Editing a minibinder against the bacterial glycine cleavage system H protein

The target was the bacterial glycine cleavage system H protein: MKPENYLFAESHEWANVADEGGDKVATVGISAHAVEALTDLVYMDLPDVGDTVTAGESFGEVESVKATSDMFSPVDGEIIAVNTDLPDNLETLNDDPYAAGWIIKVKLSSEDSLSKLMDFETYEKQCSE

The starting design was a minibinder of 63 residues: PKVKNKKIRRRLIRELVRAEVEERFEAFLRARREAGEEVSDEEKREVLVRILREAYKEIKELV

Co-folded model of the target and the binder:
Amino acid sequence: MKPENYLFAESHEWANVADEGGDKVATVGISAHAVEALTDLVYMDLPDVGDTVTAGESFGEVESVKATSDMFSPVDGEIIAVNTDLPDNLETLNDDPYAAGWIIKVKLSSEDSLSKLMDFETYEKQCSE
Amino acid sequence: PKVKNKKIRRRLIRELVRAEVEERFEAFLRARREAGEEVSDEEKREVLVRILREAYKEIKELV
């Protein structure tokens, strides 16, 4: 699955924004490049439904045998869903980082931060240089 | 979770996991040495990943 319509942060988080019943909801995860760079994943610390996130603010952590890394929200809003099965099935991030590997869903409080994100083509170009 | 402060809980989980993983990984290596079996670096990494994942899963439910 290719994330051609997703938006990307420089810190490698992605957002897929959709309209849901009059609200804007962003599905958020980390890119295939981030997963590859971390290597063998061993742990994730996830937020709770109802938590507020601000663009650029850490919403959780991911750990590999090499490193621990914060995951930074690409958007502003309230977390309305968390992929609670993901920490027990971390291979999903390797296999399907843009679909099954989703981490949180955020009901947007503002769309202002979206203009700071890259489209897929721009993000892929930066990662390949 | 029993520990409410997220930063303290995260640190506690990591400290407990580190101790548990060291114990389990050493036990694995000792068993292989006693069996006269060498362990490749690749297998060491694979076993370590498995032990880490299991320890995190178990310990995060305790705290």

All structures were computed, and every gain, loss or tie in binding was predicted rather than measured.

The first step was K6R, in the binder's first helix, where Lys6 formed salt bridges with the target's Asp48 and Asp51. Modelled against the target, the variant showed a gain in affinity and became the incumbent. Arg6 took different partners on the target, pairing with Asp45, resting against Pro47 and hydrogen bonding to the backbone of Asp45, Leu46 and Phe59. The likely advantage was its broad guanidinium group, which can span more acceptors than a lysine amine.

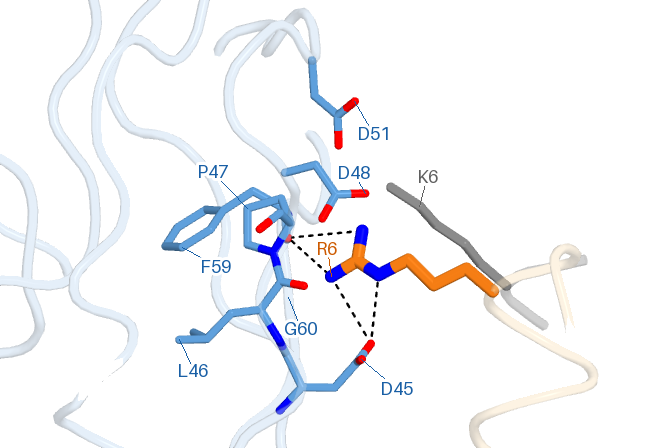
K6R, with the old side chain in gray, the new one in orange and target residues, including Asp45, Leu46, Pro47, Asp48, Asp51 and Phe59, in blue. Only one of the repeated predictions is pictured each time, with dashes for its possible hydrogen bonds; a bond that most other predictions lack is treated as absent in the text.

Next came L52F+R53K, in the second helix. Both original residues lay against the target's Val42, and Arg53 also hydrogen bonded to the target backbone at Leu41. This variant was predicted to be a weaker binder than the incumbent. Phe52 kept Val42 and reached the target's Val65, but Lys53 only grazed its partners. Elsewhere in the binder, Arg14, Arg18 and Leu48 gained contacts while Arg6 lost part of its hold. Losing the bond to Leu41 may have mattered, though neither edit was tested alone.

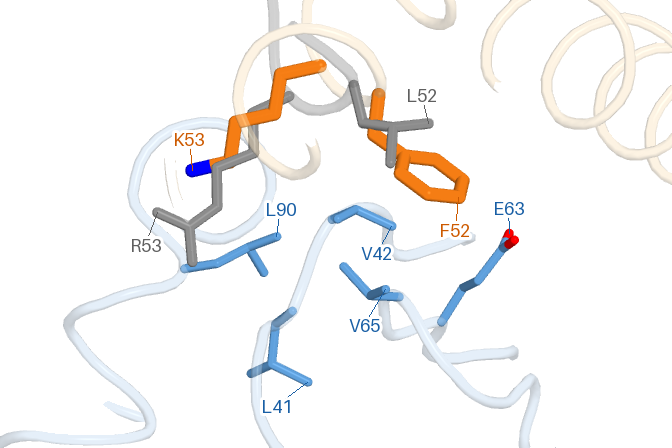
L52F+R53K beside the target's Leu41, Val42 and Val65.

R6H replaced the arginine that held the target's Asp45, Pro47 and nearby backbone. In short, binding was likely worse. His6 made just a hydrogen bond to the target's Asp48, presumably because histidine is too short, and too seldom charged, to reproduce the arginine's network.

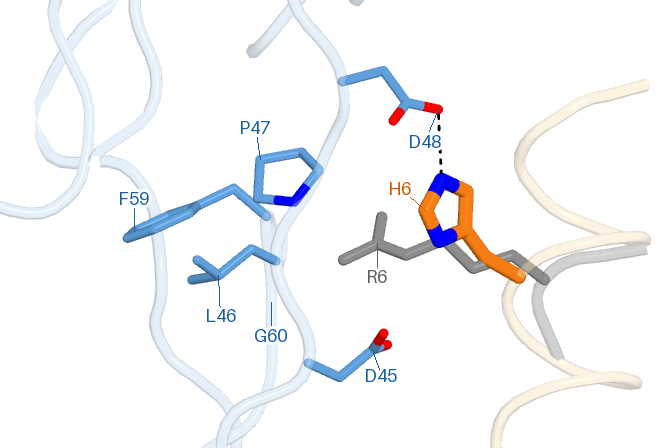
R6H with the target's Asp45, Leu46, Pro47, Asp48 and Phe59.

One helical turn along, R10H changed an arginine that lay against the target's Asp45 and Glu61 and formed salt bridges with them. In the prediction, this form performed on a par with the incumbent, and it was not kept. His10 hydrogen bonded to the target's Tyr43 and Glu61 and leaned on Tyr43 and Asp45, which may have made up for the missing charge pairs.

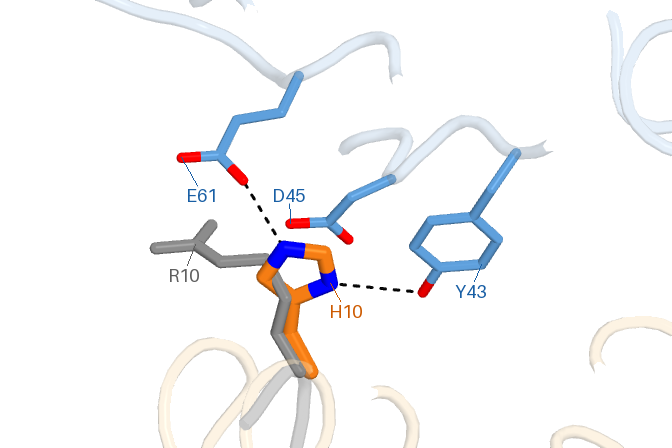
R10H among the target's Tyr43, Asp45 and Glu61.

R18H altered a first-helix arginine that had no lasting contact with the target. As far as computed binding went, the edit was neutral, and the incumbent stayed. His18 did find a hydrogen bond to the target's Glu63, but it brought no evident benefit.

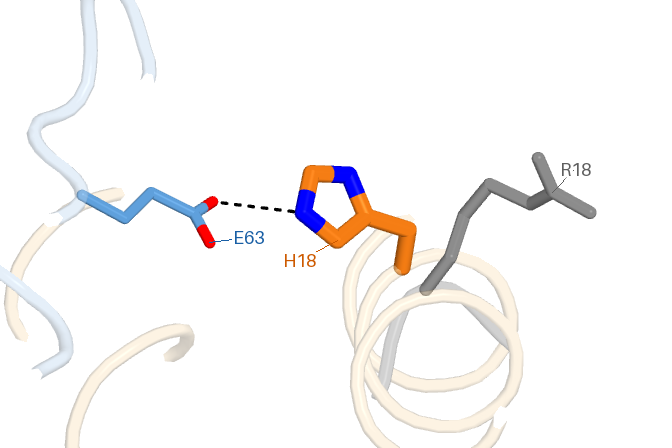
R18H and the target's Glu63.

R14W, also in the first helix, replaced an arginine paired with the target's Glu61 and Glu63. Versus the incumbent, the variant was probably the weaker binder by far. Trp14 merely brushed Glu63, and the binder's Arg6 and Arg10 each lost an interaction with the target's Asp45. A bulky, uncharged ring seemed a poor match for this acidic patch.

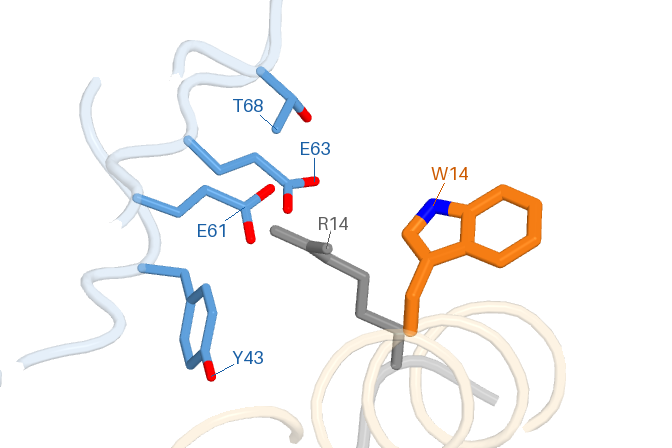
R14W near the target's Tyr43, Glu61, Glu63 and Thr68.

R10K+L52V changed both helices, at the arginine bridging the target's Asp45 and Glu61 and the leucine touching its Val42. The calculation returned a loss in affinity. Lys10 and Val52 kept the same partners, and only the hydrogen bond from the binder's Arg6 to the Asp45 backbone disappeared. The contacts explained little, and the loss could not be assigned to either edit.

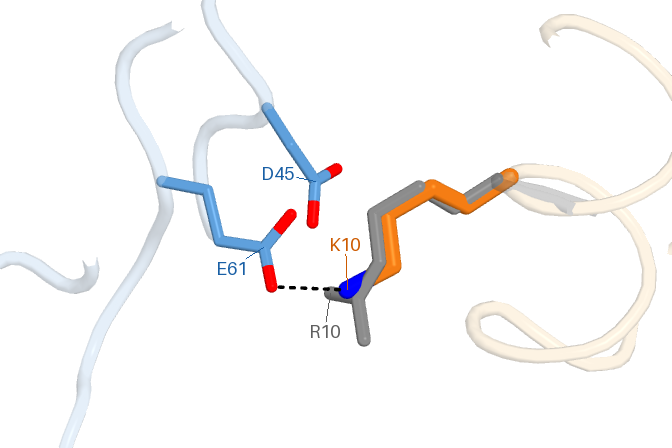
The R10K edit with the target's Asp45 and Glu61.

Y56I replaced a second-helix tyrosine that sat against the target's Val42, Tyr43 and Glu63 and hydrogen bonded to that glutamate. The variant was predicted to be a far weaker binder than the incumbent. It could not be placed reliably on the target, so there were no new contacts to read. Isoleucine is hydrophobic but has neither the ring nor the hydroxyl, and the interface probably depended on one or both.

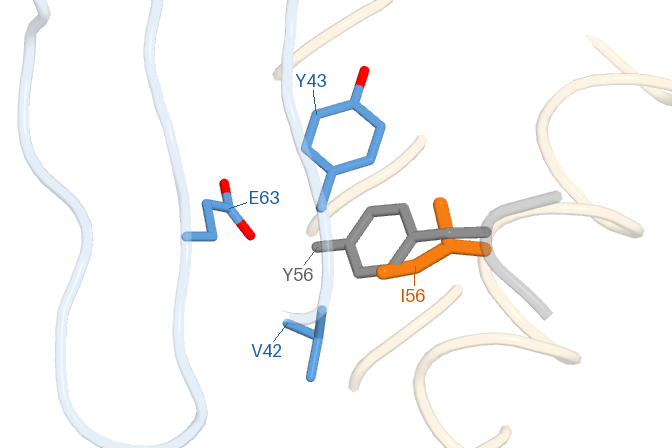
Y56I with the target's Val42, Tyr43 and Glu63.

R6V+K60N exchanged the arginine bound around the target's Asp45, along with a second-helix lysine paired with the target's Asp88. The short version was that binding was likely much worse. No trustworthy bound arrangement emerged. Removing positive charges from separate parts of an interface with an acidic surface was a plausible cause, but the share of each edit remained unknown.

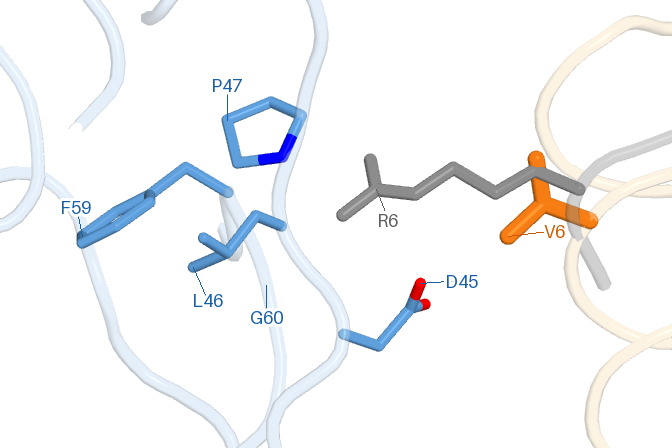
The R6V edit with the target's Asp45, Leu46, Pro47 and Phe59.

Y56V returned to the tyrosine lying on the target's Val42, Tyr43 and Glu63. In the model, this form performed far worse than the incumbent, and its position on the target was uncertain. Like isoleucine, valine is branched close to the backbone and cannot hydrogen bond through its side chain, suggesting that hydrophobicity alone was not enough here.

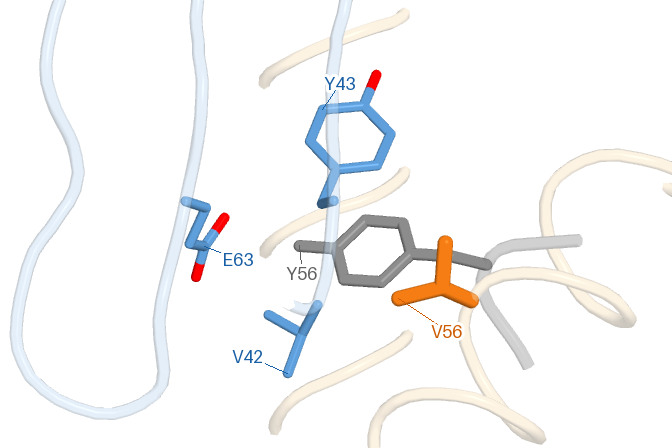
Y56V with the target's Val42, Tyr43 and Glu63.

R6P put proline in place of the arginine that engaged the target's Asp45, Leu46, Pro47 and Phe59. For predicted binding, the edit was strongly detrimental. Pro6 made no persistent contact with the target. Proline offers no charge or hydrogen bond donor, and it may also have disturbed the beginning of the helix.

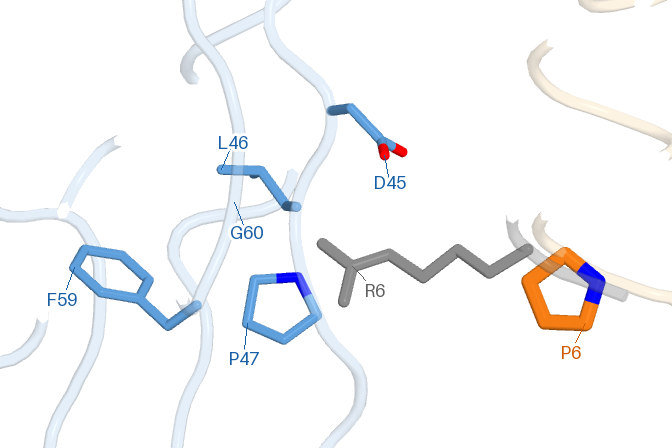
R6P beside the target's Asp45, Leu46, Pro47 and Phe59.

R18Y+R32K changed two first-helix arginines, neither in steady touch with the target. Versus the incumbent, this variant was probably the stronger binder, and both edits were carried forward with K6R. Tyr18 hydrogen bonded to the target's Glu63, while Lys32 found no regular partner. That made Tyr18 the more tempting explanation, but it was never isolated, and His18 had bonded to the same glutamate without a gain.

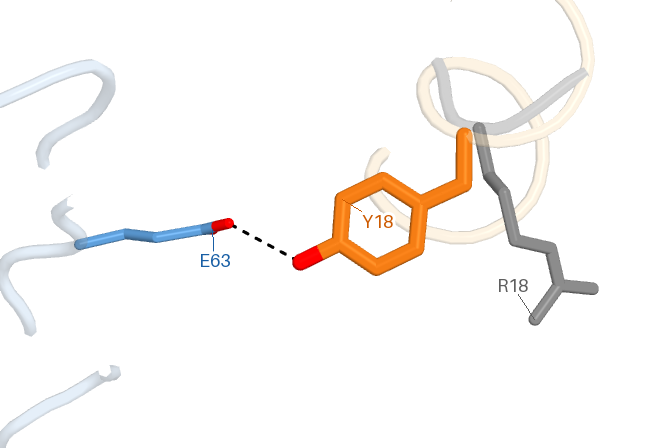
The R18Y edit and the target's Glu63.

R6P+R10M replaced both arginines that paired with the target's Asp45. Arg6 also held the target's backbone and Pro47, and Arg10 its Glu61. Modelled against the target, the variant showed a large loss in affinity. Pro6 was again disengaged, Met10 lay on the target's Tyr43 and Asp45 without salt bridges, and the binder's Tyr56 slipped off the target's Val42. Given its earlier result alone, proline could have accounted for much of this.

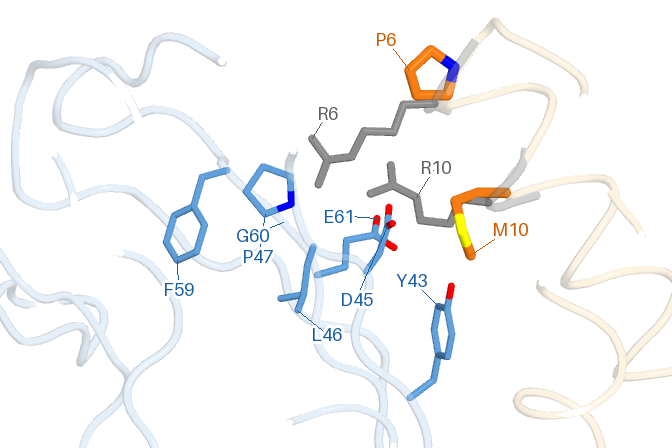
R6P+R10M with the target's Tyr43, Asp45, Pro47, Phe59 and Glu61.

Y56I was then tried on the incumbent carrying Tyr18, where Tyr56 still contacted the target's Val42, Tyr43 and Glu63. The variant was predicted to be a much weaker binder, once more without a dependable placement. Another tyrosine bonded to Glu63 apparently could not stand in for the one at position 56.

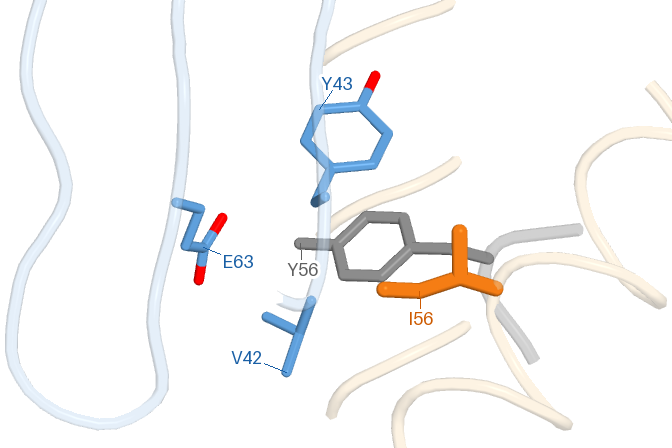
Y56I beside the target's Val42, Tyr43 and Glu63.

R10M, now on its own, replaced the arginine bridging the target's Asp45 and Glu61. In brief, binding was likely worse. Met10 rested on the target's Tyr43 and Asp45. The binder's Arg6 lost the target's Pro47 and its bond to the Asp45 backbone, and Tyr56 let go of the target's Val42. Histidine had packed much as methionine did but added hydrogen bonds and held level, so position 10 seemed to need polar interactions, though not necessarily a charge.

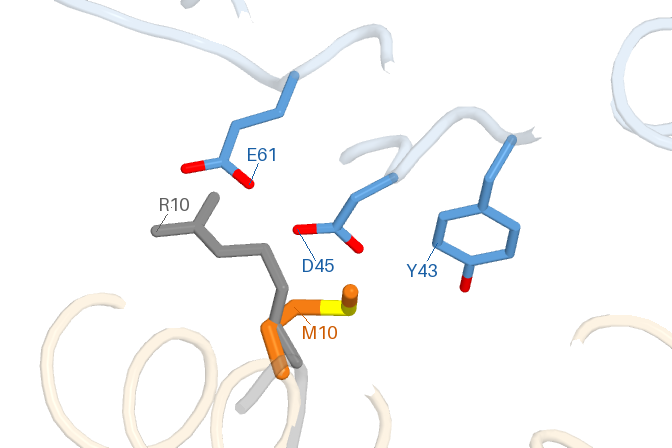
R10M among the target's Tyr43, Asp45 and Glu61.

R14H+L52M changed the arginine paired with the target's Glu61 and Glu63 and the leucine against its Val42. This form was computed to perform worse than the incumbent. His14 traded the salt bridges for hydrogen bonds to the same glutamates, and Met52 touched the target's Val42 and Val65. The binder's Arg6 also loosened its hold on the target's Asp45 backbone and Pro47. Reduced charge at position 14 was a possible cause, though this step alone could not separate the edits.

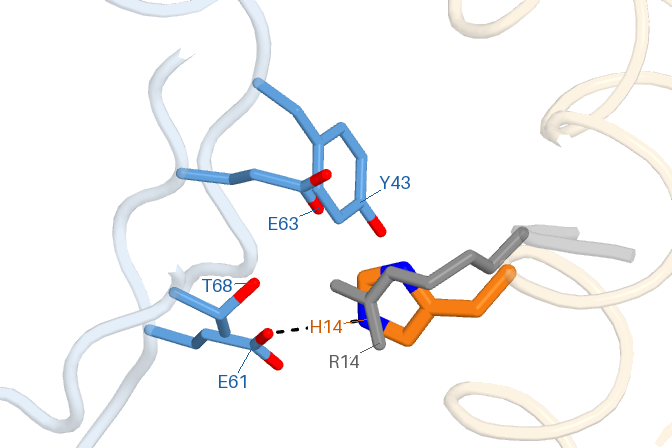
The R14H edit near the target's Tyr43, Glu61, Glu63 and Thr68.

L52M alone changed the leucine that lay against the target's Val42. For predicted binding it was beneficial, and the variant became the incumbent. Met52 stayed on Val42, and the binder's Arg14 lost its salt bridge to the target's Glu63, so the contacts did not explain the gain. Perhaps the flexible methionine fitted the surface better. The result also pointed to R14H as the liability in the preceding pair.

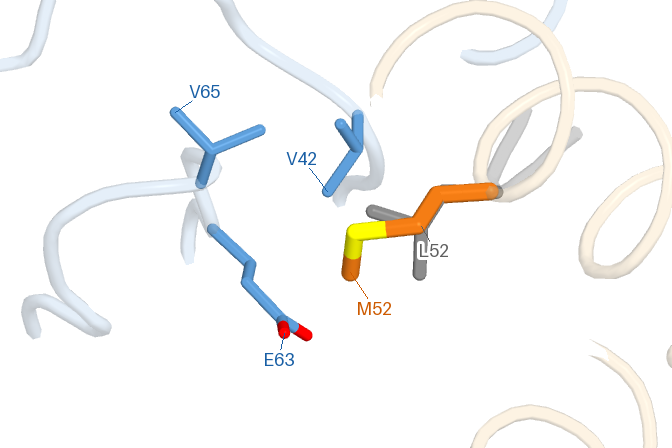
L52M with the target's Val42, Glu63 and Val65.

The best design overall carried K6R+R18Y+R32K+L52M. It had a confidently modelled interface and was predicted to bind far better than the starting design.

Its sequence was: PKVKNRKIRRRLIRELVYAEVEERFEAFLRAKREAGEEVSDEEKREVLVRIMREAYKEIKELV

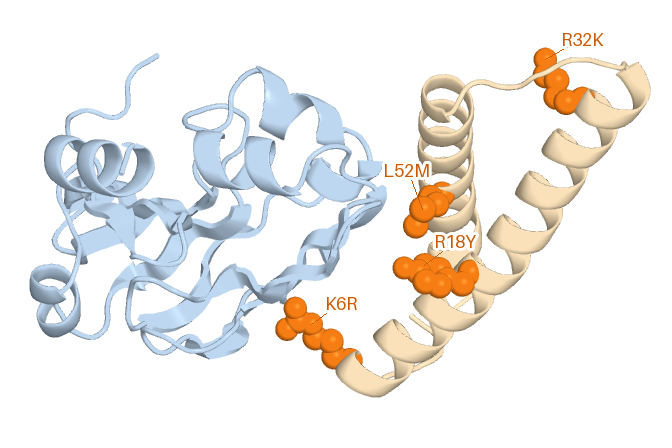
The whole final complex, with the target in pale blue, the binder in pale orange and the side chains changed by K6R+R18Y+R32K+L52M as orange spheres.

The predictions favored a binder that met this target's acidic residues with positive charges and hydrogen bond donors while covering the patch around its Val42 and Tyr43. On the first helix, that meant arginine at position 6 for the target's Asp45 and nearby backbone, and arginine or histidine at 10 for its Glu61. Arginine remained the best residue tried at 14, although it was not among the final interface contacts. Tyrosine at 18 reached the target's Glu63, with a benefit seen only alongside R32K.

On the second helix, the predictions favored tyrosine at 56 and methionine at 52, both against the target's Val42. Around them, the binder kept Arg53 on the target's Leu41 backbone, Arg45 and Val49 at its Asp40, and Lys57 and Lys60 at its Asp88, although none of these was tested singly. The clearest things to avoid were isoleucine or valine at 56, proline at 6 and tryptophan at 14, followed by histidine at 6 or 14 and methionine at 10.